# Minibinder variants against a Marinomonas PAS fold protein

The target was a PAS fold-containing protein from Marinomonas.

Target sequence: MSNKAEGMADLHWMFDMLHHIDVGLVVLDSKYRVQLWNNFMENHSGISSSIAKQQSLLTLYPELDTGWLHQKLDNVFGLKTPIFISWEQRPYLFPFKSYRPITGIADKMYQNVAIRPISSPDGSIKNICLVVYDVTDIATNKMALSSANQKLRRLSQALSK

Starting binder sequence: DPDMFTPEQKEAFLEGGMIWLQIAEEILRDEAEKGDPASDRQIEKLKLSRQMAKDFIARIKAL

All structures and outcomes here were computed predictions, and none came from an experiment.

## Trial 1: Phe13 to valine, Ile23 to valine, Ser49 to phenylalanine

The starting binder received valine in place of both Phe13 and Ile23 in its first helix, and phenylalanine in place of Ser49 in its second. Phe13 had rested against target Met8 and Leu11, and Ile23 against target Leu18, Leu25 and Cys129, while Ser49 had grazed target Met17 and Leu18.

The combination was predicted to be harmless, and the starting design remained the current lead. Val23 kept its partners, Val13 only brushed target Leu11, and Phe49 engaged target Met14, Met17 and Leu18. Gains and losses may have cancelled.

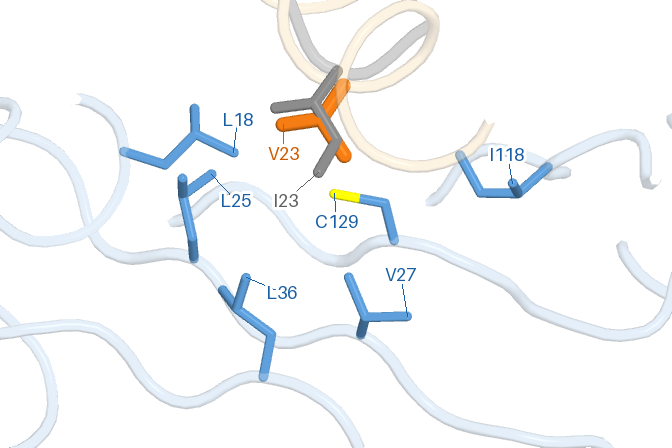
Valine (orange) in place of binder Ile23 (gray), with target residues including Leu18, Leu25 and Cys129 in blue. Throughout, dashed lines are the polar contacts of just the one model drawn; the description keeps to bonds found in a majority of the models.

## Trial 2: Asp1 to alanine

Alanine went in place of Asp1, at the binder's N-terminus, which had no lasting contact with the target.

The variant ranked about level with the current lead and was not kept. Alanine also stayed clear of the target, which probably explained the indifference, although a few contacts shifted elsewhere.

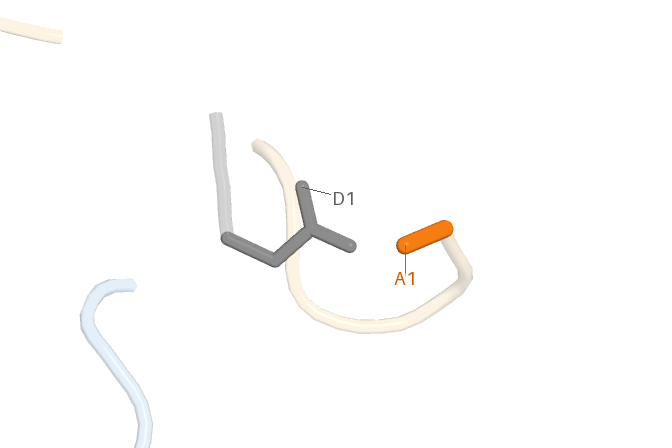
Alanine in place of Asp1, with the old binder overlaid on the new pose and no target residue close enough to show.

## Trial 3: Glu11 to leucine, Ser49 to alanine, Leu63 to serine

This trial put leucine in place of Glu11, alanine in place of Ser49 and serine in place of Leu63. The binder's Glu11 had no steady partner, Ser49 lightly touched target Met17 and Leu18, and the terminal Leu63 lay against target Asn3.

The predicted effect was strongly negative, and the mutations were dropped. The binder could not be placed reliably, so no contacts were available to explain the loss or single out a mutation.

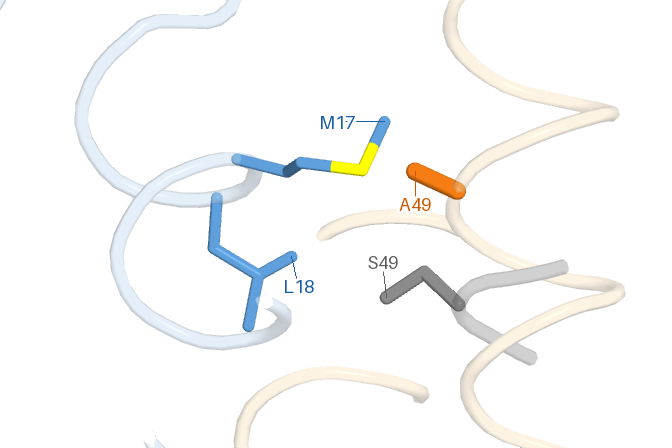
Alanine in place of binder Ser49, beside target Met17 and Leu18.

## Trial 4: Phe13 to glutamate, Glu15 to threonine, Gln42 to tyrosine

The binder took glutamate in place of Phe13, threonine in place of Glu15 and tyrosine in place of Gln42. Phe13 had contacted target Met8 and Leu11, Glu15 had hydrogen-bonded to target Ser120 and touched Pro121, and Gln42 had leaned on target Asp22.

This variant was predicted to bind worse and was set aside. Its pose was uncertain. A charge beside hydrophobic residues or a lost hydrogen bond could each have contributed.

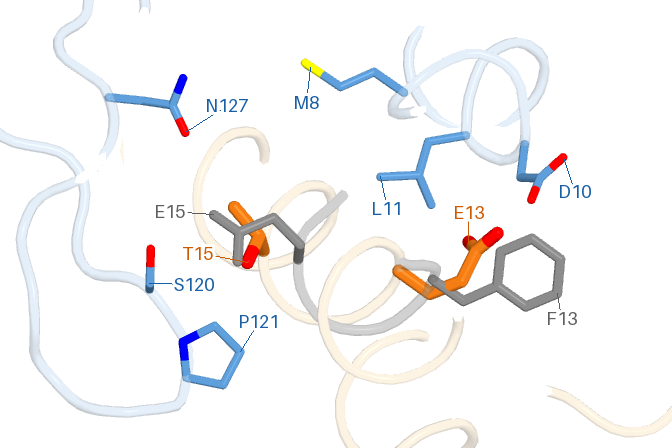
Glutamate in place of binder Phe13 and threonine in place of Glu15, near target Met8, Leu11, Ser120 and Pro121.

## Trial 5: Arg59 to asparagine

Asparagine was tried in place of Arg59, late in the binder's second helix, where arginine formed salt bridges with target Glu6 and Asp10.

The predicted effect was neutral, and the current lead stood. Asn59 made no steady target contact, suggesting that the salt bridges had added little, as is common for charge pairs open to water.

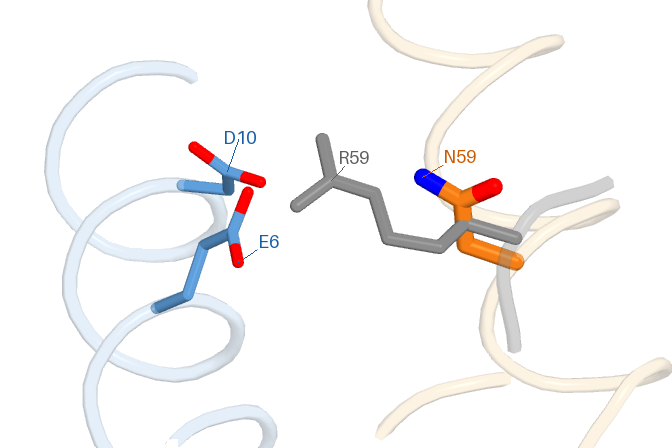
Asparagine in place of binder Arg59, with target Glu6 and Asp10.

## Trial 6: Gln22 to tryptophan

The mutation was tryptophan in place of Gln22, in the binder's first helix. Glutamine had lain against target Ile118 and Ser119 and hydrogen-bonded to the Ser119 backbone.

The variant underperformed in silico and was discarded. No dependable pose emerged, but a rigid indole may have been unable to reproduce glutamine's fit and hydrogen bond at this target loop.

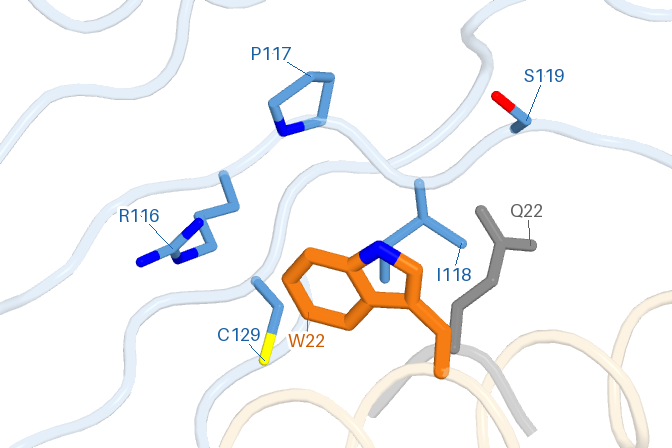
Tryptophan in place of binder Gln22, near target Pro117, Ile118 and Ser119.

## Trial 7: Arg29 to leucine

Leucine went in place of Arg29, whose positive charge on the binder's first helix sat near that of target Arg116.

The ranking hardly moved, so arginine stayed. Leu29 removed the like-charge pairing but found no target partner, and the repulsion had probably been mild.

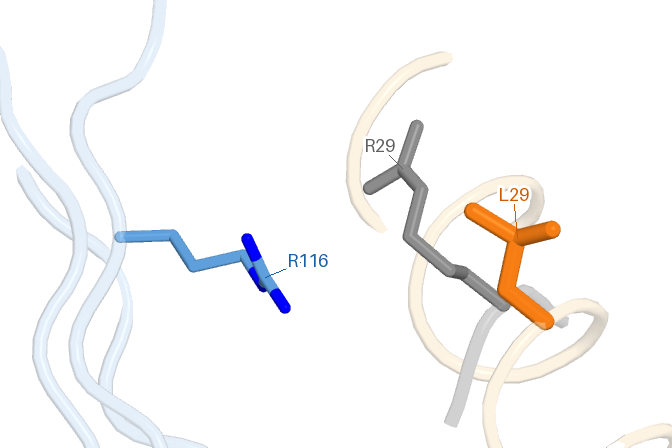
Leucine in place of binder Arg29, with target Arg116.

## Trial 8: Gln42 to isoleucine

This trial placed isoleucine in place of Gln42, which met target Asp22 from the binder's second helix.

The mutation was predicted to be harmless but was not adopted. Ile42 only skimmed target Asp22, implying that close contact there mattered little.

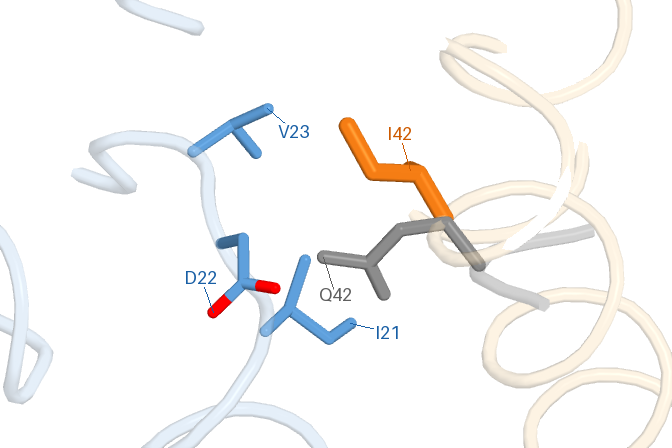
Isoleucine in place of binder Gln42, beside target Ile21, Asp22 and Val23.

## Trial 9: Met4 to glutamine, Gln22 to tyrosine, Ala53 to tryptophan

The binder received glutamine in place of Met4, tyrosine in place of Gln22 and tryptophan in place of Ala53. Met4 had brushed target Asn3 and Lys4, Gln22 had held target Ile118 and Ser119, and Ala53 had just reached target Met14.

The design ranked far worse and was abandoned. With its placement unresolved, the cause remained open. Losing glutamine's hydrogen bond would fit trial 6, and the much larger Trp53 may have added crowding.

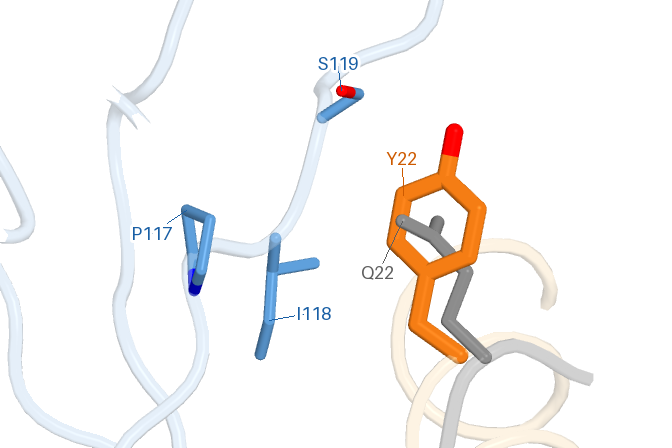
Tyrosine in place of binder Gln22, with target Pro117, Ile118 and Ser119.

## Trial 10: Leu14 to lysine

Lysine was tested in place of Leu14, a first-helix binder residue in glancing contact with target Pro121.

The mutation was predicted to be harmful, and leucine was retained. There was no trustworthy pose, and so faint an original contact did not explain the loss.

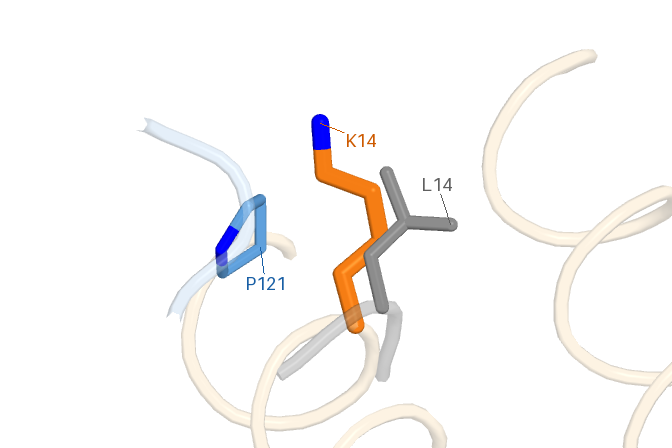
Lysine in place of binder Leu14, near target Pro121.

## Trial 11: Trp20 to valine

Valine went in place of Trp20, midway along the binder's first helix. Tryptophan had pressed against Met14, Phe15 and Leu18 on a target helix.

The variant was predicted to bind far better and became the current lead. Val20 kept all three partners. Elsewhere, binder Gln9 and the Met4 backbone gained hydrogen bonds to target Lys4, binder Leu14 settled against target Pro121, and binder Leu63 left target Asn3. Tryptophan had probably been too bulky, and a smaller hydrophobic side chain may have let the helix seat better.

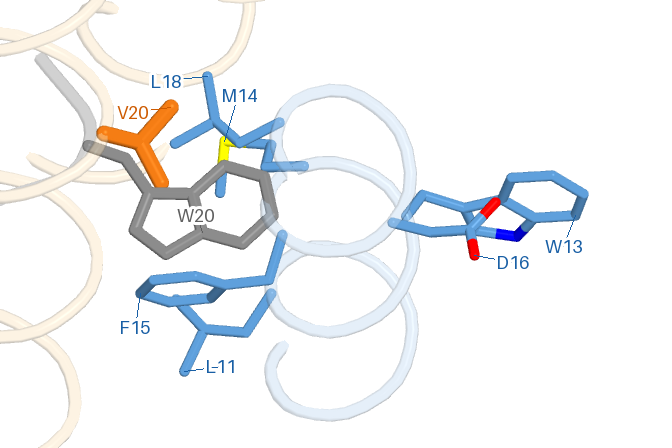
Valine in place of binder Trp20, facing target Met14, Phe15 and Leu18.

## Trial 12: Gln22 to lysine, Ile27 to leucine, Leu46 to proline

The Val20 binder was given lysine in place of Gln22, leucine in place of Ile27 and proline in place of Leu46. Gln22 had bonded to the target's Ser119 backbone, Ile27 had touched target Val131, and Leu46 had covered target Ile21.

Together they were predicted to be very harmful, and none was kept. The binding geometry was uncertain. Proline may have disrupted the second helix, and replacing Gln22 was again suspect, but the effects could not be separated.

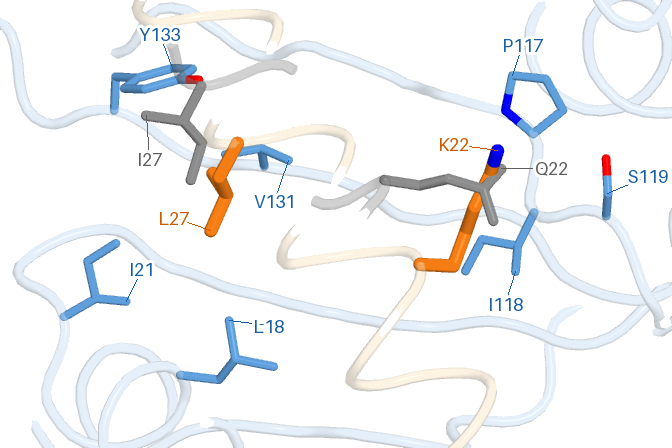
Leucine in place of binder Ile27 and lysine in place of Gln22, near target Ile118, Ser119, Val131 and Tyr133.

## Trial 13: Leu46 to glutamine

Glutamine was introduced in place of Leu46, the binder's second-helix contact with target Ile21.

This single mutation ranked far worse than the current lead and was rejected. Although no reliable complex was predicted, the result suggested that target Ile21 needed a hydrophobic partner, a role that a similarly sized amide would fill poorly.

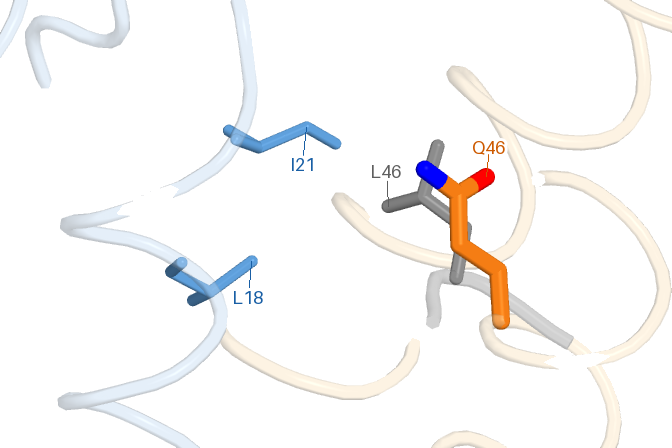
Glutamine in place of binder Leu46, with target Leu18 and Ile21.

## Trial 14: Ile23 to tyrosine, Asp36 to alanine, Phe56 to arginine

This trial combined tyrosine in place of Ile23, alanine in place of Asp36 and arginine in place of Phe56. Binder Ile23 had nestled among target Leu18, Leu25 and Cys129, and Asp36 had no steady partner. Phe56 had lain across target Gly7, Asp10, Leu11 and Met14.

The variant was predicted to bind far worse and was dropped. In its altered pose, Tyr23 met target Arg116 and Cys129 and hydrogen-bonded to the Pro117 backbone. Ala36 grazed target Tyr133 and Ile138, and Arg56 formed a salt bridge with target Asp10. The new polar contacts apparently could not compensate for disturbing two hydrophobic patches.

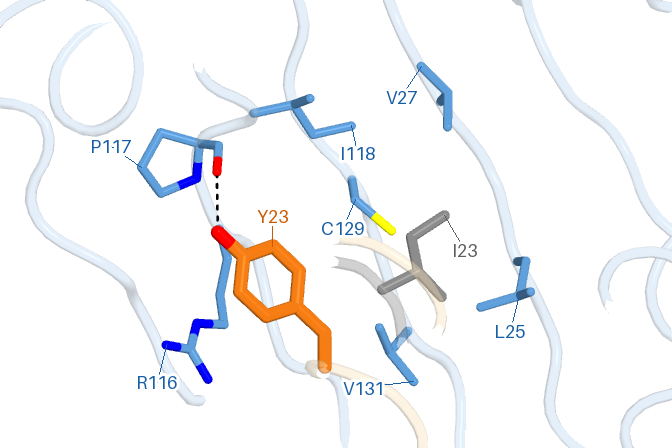
Tyrosine in place of binder Ile23, near target Leu25, Arg116, Pro117 and Cys129.

## Trial 15: Ser39 to threonine

Threonine went in place of Ser39, in the loop between the binder's helices, where serine had no regular target contact.

The predicted effect was negligible, leaving the current lead unchanged. Thr39 likewise found no partner, consistent with a conservative change outside the interface.

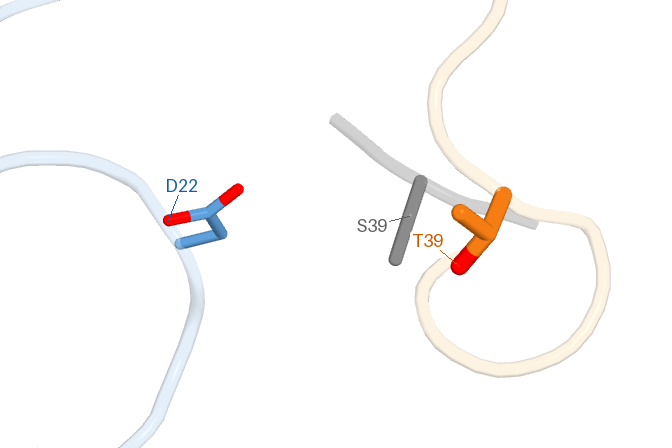
Threonine in place of binder Ser39, with target Asp22.

## Trial 16: Asp36 to isoleucine

In the same binder loop, isoleucine was put in place of Asp36, which had no persistent contact with the target.

The mutation was predicted to be helpful and joined Val20 in the current lead. Ile36 rested on target Tyr133, and neighboring Pro37 reached target Ile138, although some first-helix contacts disappeared. A branched hydrophobic side chain probably suited the tyrosine ring better than a carboxylate, drawing the loop into the interface.

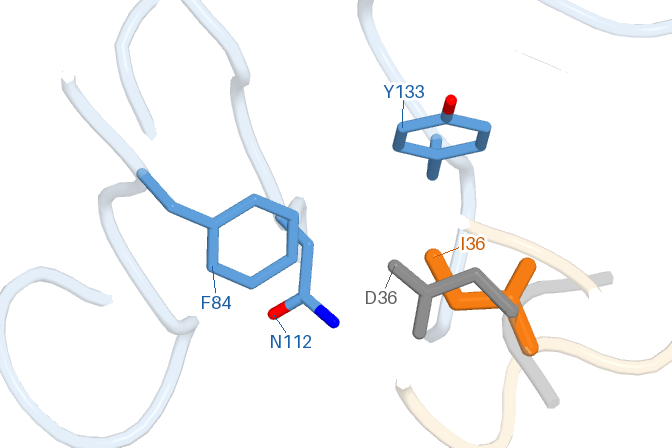
Isoleucine in place of binder Asp36, with target Phe84, Asn112 and Tyr133.

## Trial 17: Phe5 to proline, Glu31 to tyrosine, Ser49 to leucine

The binder took proline in place of Phe5, tyrosine in place of Glu31 and leucine in place of Ser49. Phe5 had contacted target Asn3 and Lys4, Glu31 had no stable partner, and Ser49 had only skimmed target Met14 and Met17.

The variant outperformed the current lead in silico, and all three mutations were carried forward. Tyr31 met target Tyr133, and Leu49 fitted against target Met14, Met17 and Leu18. Pro5 scarcely reached target Asn3, but binder Asp3 formed backbone hydrogen bonds with target Asn3 and Lys4, while those from binder Met4 and Gln9 were lost. Added hydrophobic contact and a rearranged N-terminus were both plausible causes, and no mutation could be credited alone.

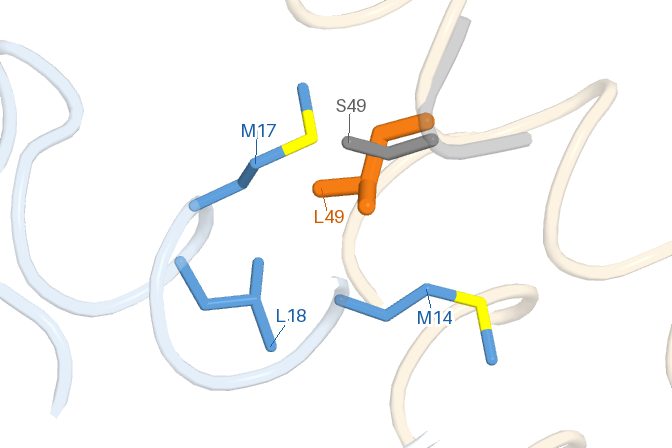
Leucine in place of binder Ser49, facing target Met14, Met17 and Leu18.

## Trial 18: Lys45 to arginine

Arginine was tried in place of Lys45, a second-helix binder residue that lightly touched target Met17, His20 and Ile21.

The variant ranked about the same and was not retained. Arg45 kept the same charge and faint contacts, so the target probably encountered little difference.

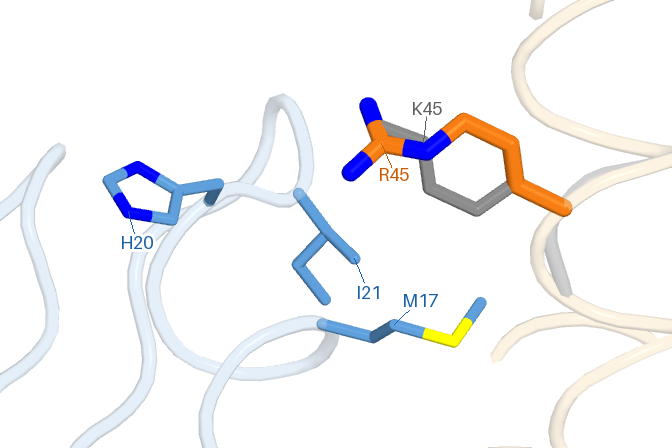
Arginine in place of binder Lys45, beside target Met17, His20 and Ile21.

## The final design and what the target favored

The best design came from trial 17 and ranked far better than the start. It carried proline in place of Phe5, valine in place of Trp20, tyrosine in place of Glu31, isoleucine in place of Asp36 and leucine in place of Ser49.

Final binder sequence: DPDMPTPEQKEAFLEGGMIVLQIAEEILRDYAEKGIPASDRQIEKLKLLRQMAKDFIARIKAL

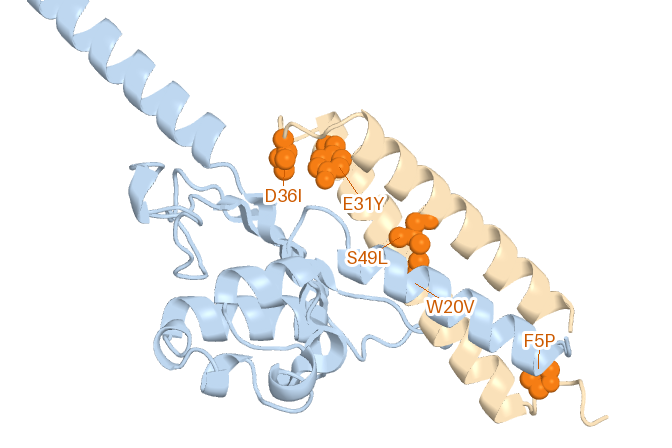
The final complex, with the target pale blue, the binder pale orange and side chains that differ from the start as orange spheres.

The predictions favored a hydrophobic binder face with well-matched side chain sizes. Single mutations supported compact Val20 against target Met14, Phe15 and Leu18, nonpolar Leu46 against target Ile21, and Ile36 against target Tyr133. Aliphatic side chains at binder positions 23 and 49 and aromatic ones at 13, 31 and 56 completed the surface, though these were tested only in combinations.

Among polar binder residues, the predictions favored keeping Gln22, with its hydrogen bond to the target's Ser119 backbone. Binder Glu15 bonded to target Ser120, and binder Glu26 and Asp30 paired with target Arg116, but their individual contributions were not tested.

The predictions disfavored tryptophan at binder positions 20 and 22, glutamine at 46 and lysine at 14. Less certainly, they argued against charge at 13 or 56, tyrosine at 23 and proline within the second helix. Single mutations at binder positions 1, 29, 39, 42, 45 and 59 made little predicted difference.